# Side-chain chemistry at a minibinder interface with thioredoxin peroxidase

A binder to this site on a bacterial thioredoxin peroxidase must cover exposed tryptophan, methionine and tyrosine side chains that lie among polar and charged groups. Burying such a surface displaces water, so each polar group enclosed risks losing a hydrogen-bond partner. The structures and binding effects described here are all computed, and none is measured.

Target sequence: MPFTFKKKLKVGSKAPDFALPSHLGGKIRLSDFKGKKNVLLAFYPMDWTTICTNQIPSYEQELQRFERFNTQVLSISVDSVPCHQNWQKTLGGITYPMLADNSPHGEVSRRYGVLTESDYSDRVVFIIDKEGIIRFIDQIGVKNIPDNSHIFEQLAIINRQ

Starting minibinder: QKLSKQIKKVFKENKKVLKNSPMSTLKEIFKERREKVKEKLEEEDGDDDDEEEKLFFKILYAFNKEMEDQLEQGAPRKDLIKFFEILIKLN

In silico complex, binder last:
Amino acid sequence: MPFTFKKKLKVGSKAPDFALPSHLGGKIRLSDFKGKKNVLLAFYPMDWTTICTNQIPSYEQELQRFERFNTQVLSISVDSVPCHQNWQKTLGGITYPMLADNSPHGEVSRRYGVLTESDYSDRVVFIIDKEGIIRFIDQIGVKNIPDNSHIFEQLAIINRQ
Amino acid sequence: QKLSKQIKKVFKENKKVLKNSPMSTLKEIFKERREKVKEKLEEEDGDDDDEEEKLFFKILYAFNKEMEDQLEQGAPRKDLIKFFEILIKLN
Repeated sequence: MPFTFKKKLKVGSKAPDFALPSHLGGKIRLSDFKGKKNVLLAFYPMDWTTICTNQIPSYEQELQRFERFNTQVLSISVDSVPCHQNWQKTLGGITYPMLADNSPHGEVSRRYGVLTESDYSDRVVFIIDKEGIIRFIDQIGVKNIPDNSHIFEQLAIINRQ
Repeated sequence: QKLSKQIKKVFKENKKVLKNSPMSTLKEIFKERREKVKEKLEEEDGDDDDEEEKLFFKILYAFNKEMEDQLEQGAPRKDLIKFFEILIKLN
């Protein structure tokens, strides 16, 4: 690659589009939500890890609240669809799409600037509004426990606009 | 948390299994472990007291299934070892 500046996405950036397979079957395309829903896009490092085991079901527990904010939850990691399917059973079942960024490995995570040098995603949460614009970025970090209150604070702001 | 510590121990032991076992035997090793865990989950004694232990065995069941799936898909030993190294690091 020639000299490339990795530009981190910032609030106000257009969210890079993608289409990824879901553990629920089929593919989910981010741009399909334009004009319809806000999107919570939650990157996390890998299935089977302790922090992810708390994070991923926490969104499931709050799905009614996300729906009241007209917000689609999407999680994404470099794990495959079968890996998501096997792991989510241990979490009591996850009904929002868990997206597989493994083919090619980490390609969407790299476009979002969140793929680490160890080839897994950092723990970063984006809120993308109905126009496809990033409104919030939470750089939680691989070793930190998420605080979902920040997500709902931002969704409240977006809904007032 | 006790569950996090138990899971990390499982990842460390599986890394050793990957390093020390012929590739041709690995899928059956994980299958046998999964079946043994299933037997424990089907035992009714003690499951009314220990939700964390029950969760641990559910995780073991699903994780052994994941290993069988990766081996079925042709994952090479080095990729499986890296997978466990990352899991250990992240826990």

The 91-residue binder meets the target mainly through helices 3 and 4. Each variant is made from, and compared with, the current lead, which is initially the starting design.

## 1. D69E

Binder D69, in helix 3, hydrogen-bonds to target N86. Lengthening it to glutamate is predicted to be damaging, and the edit is dropped. The bond survives, but binder K65 now lies near target K89, so repulsion between the lysines may contribute.

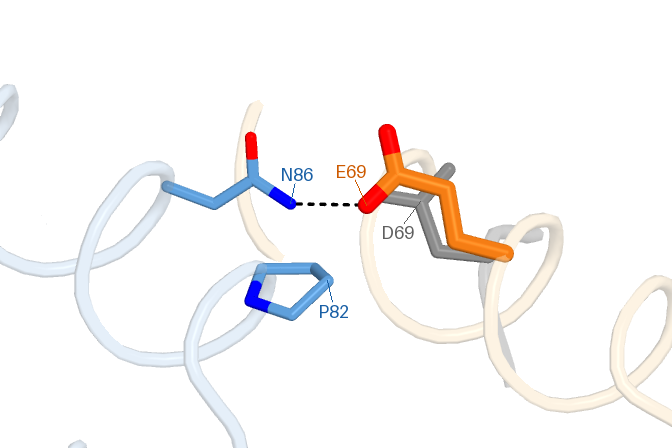
Close-up of D69E, with the old side chain gray, the new one orange, and target P82 and N86 blue. Here and below, any dashes link polar atoms that lie close in one sampled model; the text counts only contacts that most of the models share.

## 2. L90M

In helix 4, binder L90 rests against target P45, M46, T49 and Y120. With methionine, predicted binding is weaker, so leucine stays. M90 exchanges target M46 for V142, and binder E66 loses its bond to the target C83 backbone. Branched leucine probably fits this hydrophobic patch more closely.

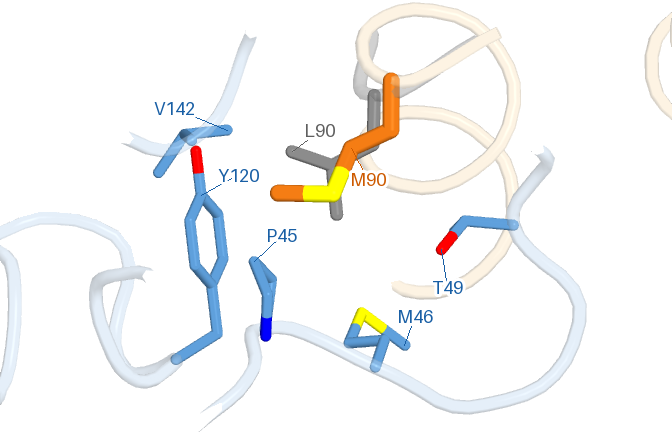
L90M with target P45, M46, T49, Y120 and V142.

## 3. A62R

Binder A62, in helix 3, touches target W48. Arginine here is computed to be unfavorable and is not retained. It reaches target K89 and T90 as well, but probably pays for placing positive charge beside that lysine. The hydrogen bonds from binder S4 to target T50 and from binder E66 to the target C83 backbone also disappear.

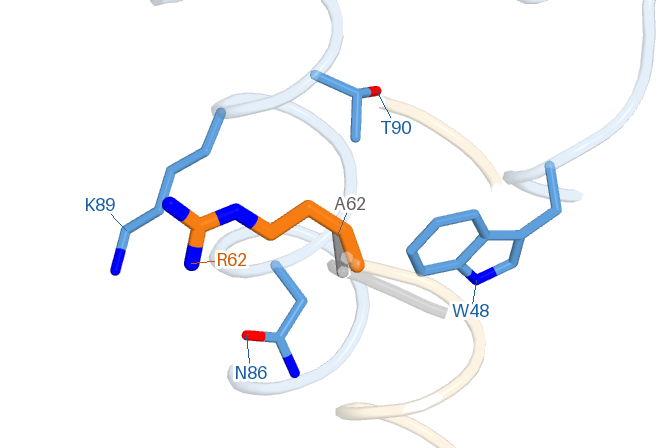
A62R with target W48, N86, K89 and T90.

## 4. N91Y

The binder's terminal N91 contacts target T49 and hydrogen-bonds to the backbone and side chain of T50. Tyrosine is expected to hurt, and the lead is unchanged. The ring lies against target W48, T49 and T50, but neither it nor binder S4 hydrogen-bonds to T50. Packing seems a poor substitute for those polar interactions.

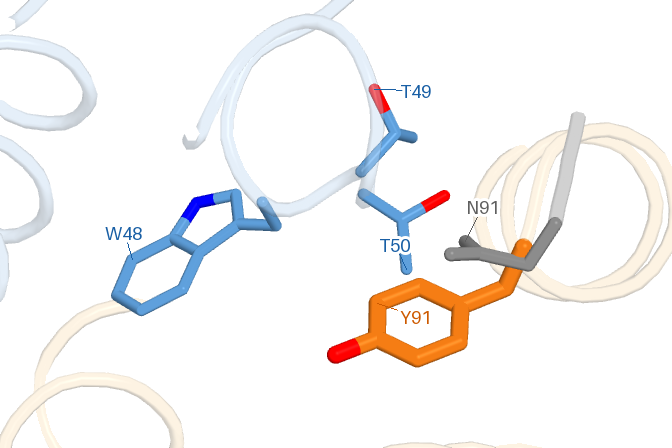
N91Y with target W48, T49 and T50.

## 5. K82F/F83N

In helix 4, binder K82 forms a salt bridge with target D119, while binder F83 lies against target M46. The paired edit comes out behind in the prediction and is set aside. F82 only grazes target S118, and N83 hardly reaches M46. Losing either the ion pair or the aromatic packing could be responsible.

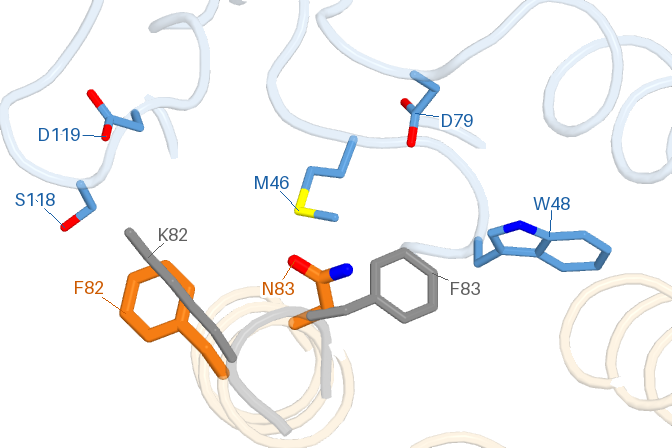
K82F/F83N with target M46, W48, D79, S118 and D119.

## 6. L87F

Binder L87, in helix 4, also contacts target M46. Phenylalanine is predicted to be severely damaging and is discarded. No reliable binding arrangement emerges, so the contacts cannot explain the result, although the ring may simply be too bulky.

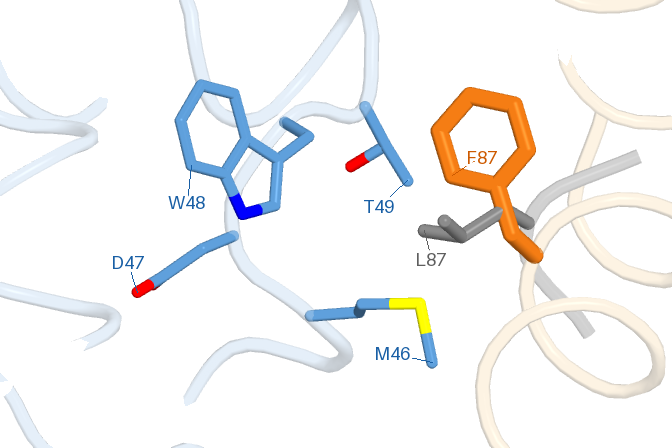
L87F with target M46, D47, W48 and T49.

## 7. F83Y

This edit adds a hydroxyl to binder F83, the ring that rests on target M46. Predicted binding is much stronger, and the variant becomes the current lead. Y83 preserves the packing and gains a hydrogen bond to target W48. The likely benefit is a polar partner for the target at no cost in aromatic contact.

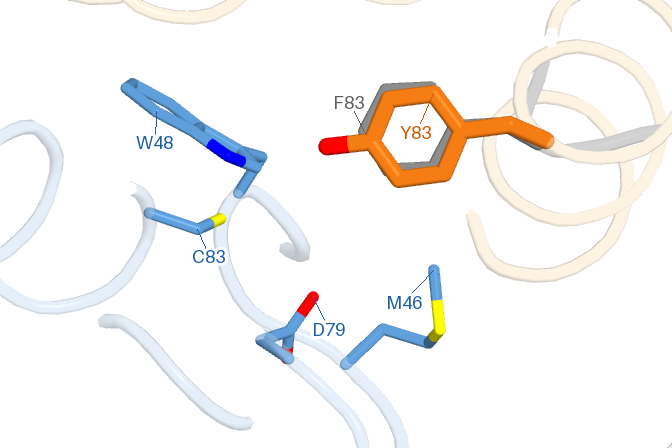
F83Y with target M46, W48, D79 and C83.

## 8. E66K

Binder E66, in helix 3, lies against target W48 and C83 and hydrogen-bonds to N86 and the C83 backbone. Reversing its charge is computed to be highly unfavorable, so glutamate remains. K66 finds no stable contact, and the bonds from binder D69 to target N86 and from binder Y83 to target W48 vanish. Lysine cannot accept hydrogen bonds as a carboxylate does, which probably unsettles the surrounding network.

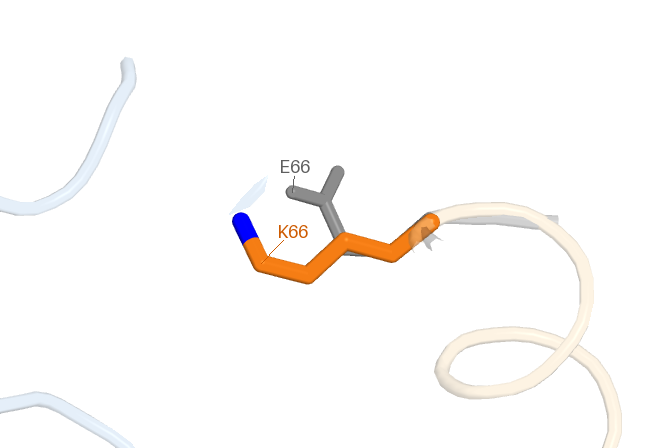
E66K, with the old binder laid onto the new pose and no target residue near enough to draw.

## 9. A62M/F63Y

Binder A62 and F63 both touch target W48 from helix 3. This variant falls far behind in the prediction and is abandoned. Both replacements still contact W48, and M62 extends to target N86 and T90, but binder Y83 loses its hydrogen bond. Crowding around the tryptophan is plausible, though neither edit can be blamed individually.

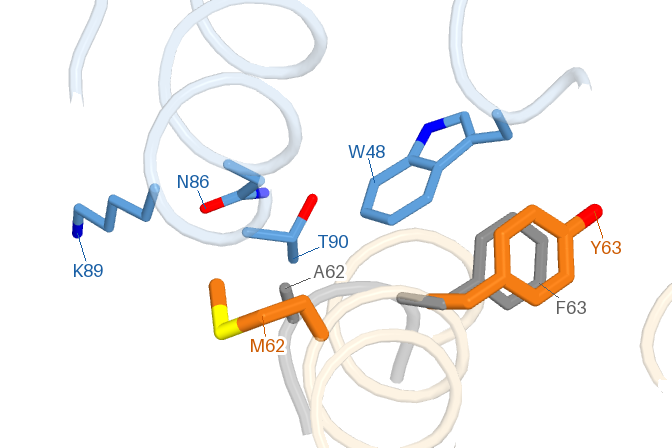
A62M/F63Y with target W48, N86, K89 and T90.

## 10. L90H

In the current lead, binder L90 contacts target M46, T49 and Y120. Histidine is expected to hurt and is not adopted. It hydrogen-bonds to target Y120 and, through the backbone, to T50, but trades M46 for V142, as methionine does. The shared pattern suggests that covering M46 matters more here than adding polar bonds.

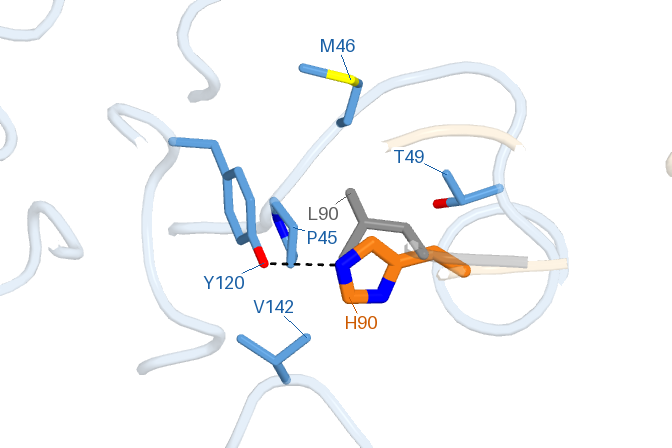
L90H with target P45, M46, T49, Y120 and V142.

## 11. L55M/E66I

In helix 3, binder L55 just brushes target T90, while binder E66 bonds to target C83 and N86. Predicted binding is much weaker, and neither edit is kept. M55 settles against T90 and I66 against target W48, C83 and N86, but the hydrogen bonds of binder positions 66, 69 and 83 are gone. Removing the carboxylate is the likelier cause, given E66K, although this pair does not isolate it.

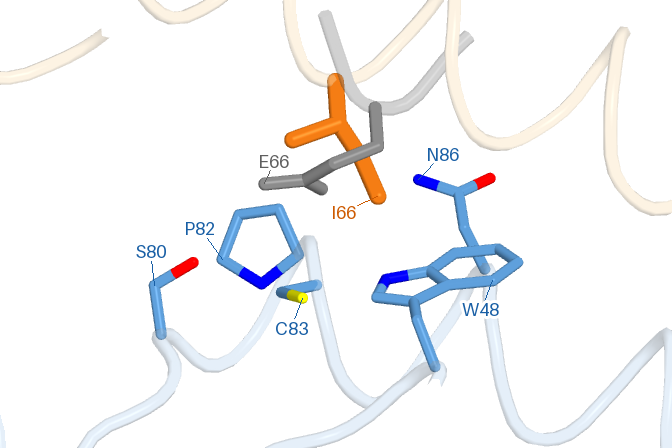
E66I with target W48, S80, P82, C83 and N86.

## 12. A62R/E66P

These edits replace binder A62, which touches target W48, and binder E66, which bonds to target C83 and N86. The combination is predicted to be severely damaging and is dropped. The binder has no dependable placement. Proline may distort helix 3 while removing the carboxylate, and the arginine is already computed to be unfavorable alone.

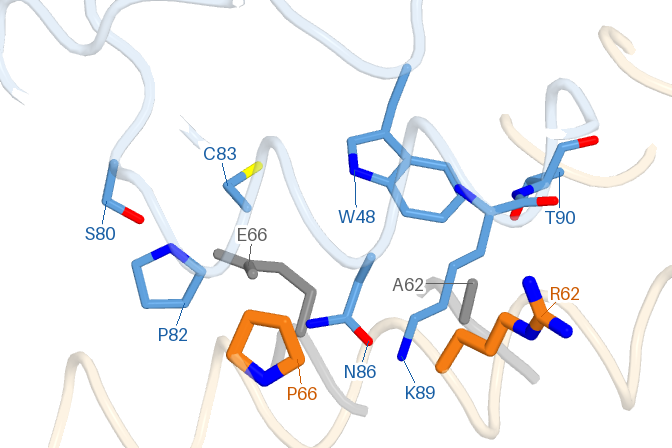
A62R/E66P with target W48, S80, P82, C83, N86, K89 and T90.

## 13. L87M

Binder L87 now only skims target M46, D47, W48 and T49. Methionine is computed to be strongly unfavorable, so leucine is retained. M87 presses more fully against M46, W48 and T49, yet binder Y83 loses its bond to W48 and binder I59 leaves target T90. Together with L87F, this suggests little room for a longer or larger side chain.

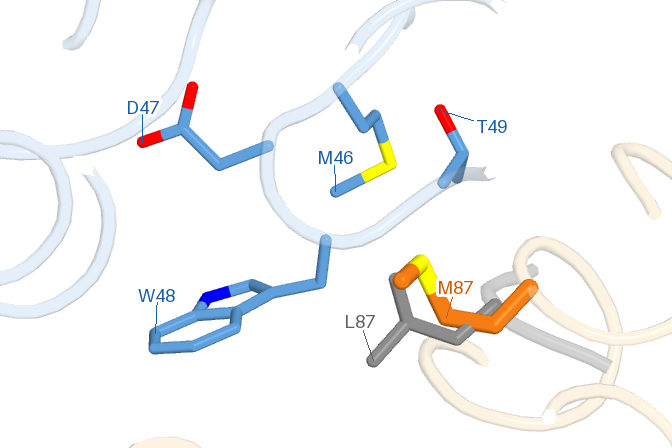
L87M with target M46, D47, W48 and T49.

## 14. E66L/L90Q

This variant alters binder E66, the partner of target C83 and N86, and binder L90, which covers target M46, T49 and Y120. It comes out far behind in the prediction, and the lead stands. With no trustworthy model of the complex, the cause is uncertain, but each edit plausibly reverses the polarity that its surroundings prefer.

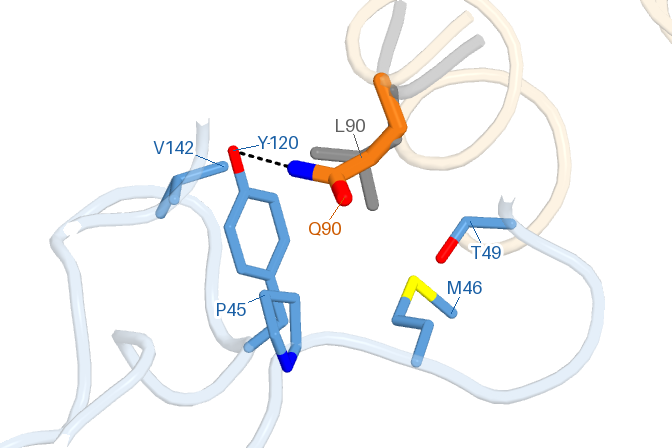
L90Q with target P45, M46, T49, Y120 and V142.

## 15. A62Y

Tyrosine replaces binder A62, whose methyl group touches only target W48. The edit is predicted to be advantageous and joins F83Y in the current lead. Y62 spreads across target W48, N86, K89 and T90. Nearby, binder K58 bonds to the target K89 backbone and touches T90, and binder I59 reaches W48. Since arginine also extends across this surface, the gain probably reflects a flat, uncharged ring rather than size alone.

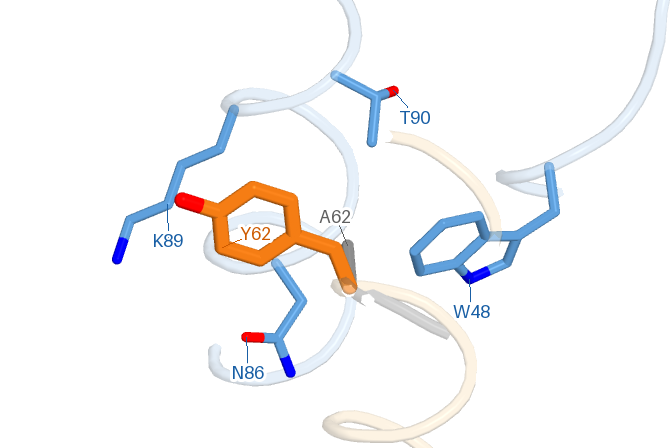
A62Y with target W48, N86, K89 and T90.

## 16. I86H/N91Q

Binder I86, in helix 4, contacts target M46 and Y120, while binder N91 touches target T49 and bonds to T50. Predicted binding is stronger with the pair, which is carried forward. H86 keeps the old contacts and adds target S118, Q91 still hydrogen-bonds to T50, and binder L90 regains target P45. Broader coverage may explain the gain, but neither edit can be credited alone. Binder Y83 loses its bond to target W48, so that bond appears dispensable in this setting.

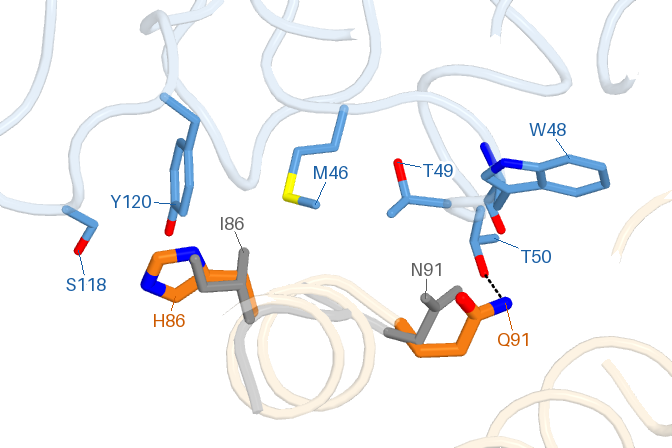
I86H/N91Q with target M46, W48, T49, T50, S118 and Y120.

## The resulting design and the preferences of the site

The best design carries A62Y/F83Y/I86H/N91Q. Its interface is modelled with confidence, and its predicted binding is much stronger than that of the starting design.

Final sequence: QKLSKQIKKVFKENKKVLKNSPMSTLKEIFKERREKVKEKLEEEDGDDDDEEEKLFFKILYYFNKEMEDQLEQGAPRKDLIKYFEHLIKLQ

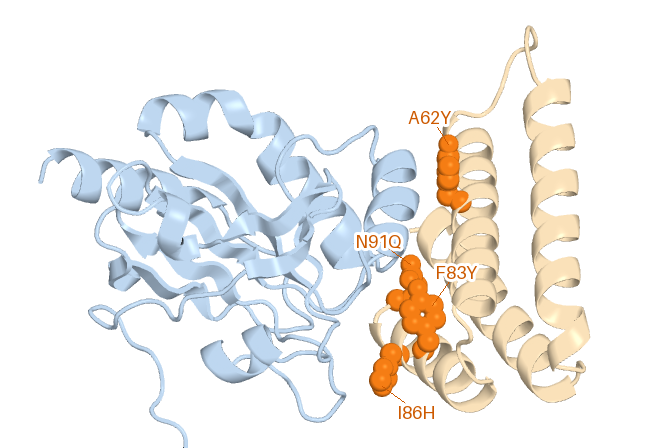
The final complex, with the target pale blue, the binder pale orange and the side chains that differ from the start as orange spheres.

The predictions favor an interface built around target W48 and M46. On binder helix 3, they favor tyrosine at 62 alongside I59 and F63 to cover W48, glutamate at 66 to bond with target C83 and N86, and the shorter aspartate at 69. On helix 4, they favor tyrosine at 83 against target M46 and leucine at both 87 and 90. At binder position 91, they favor an amide residue that keeps hydrogen bonds to target T50, with glutamine there and histidine at 86 supported only as a pair.

The predictions argue against positive charge near target K89, removal of the carboxylate at binder position 66, longer or bulkier residues at 87, and replacements at 90 that withdraw from target M46. Added contact appears useful mainly when it leaves the neighboring packing and polar anchors largely intact.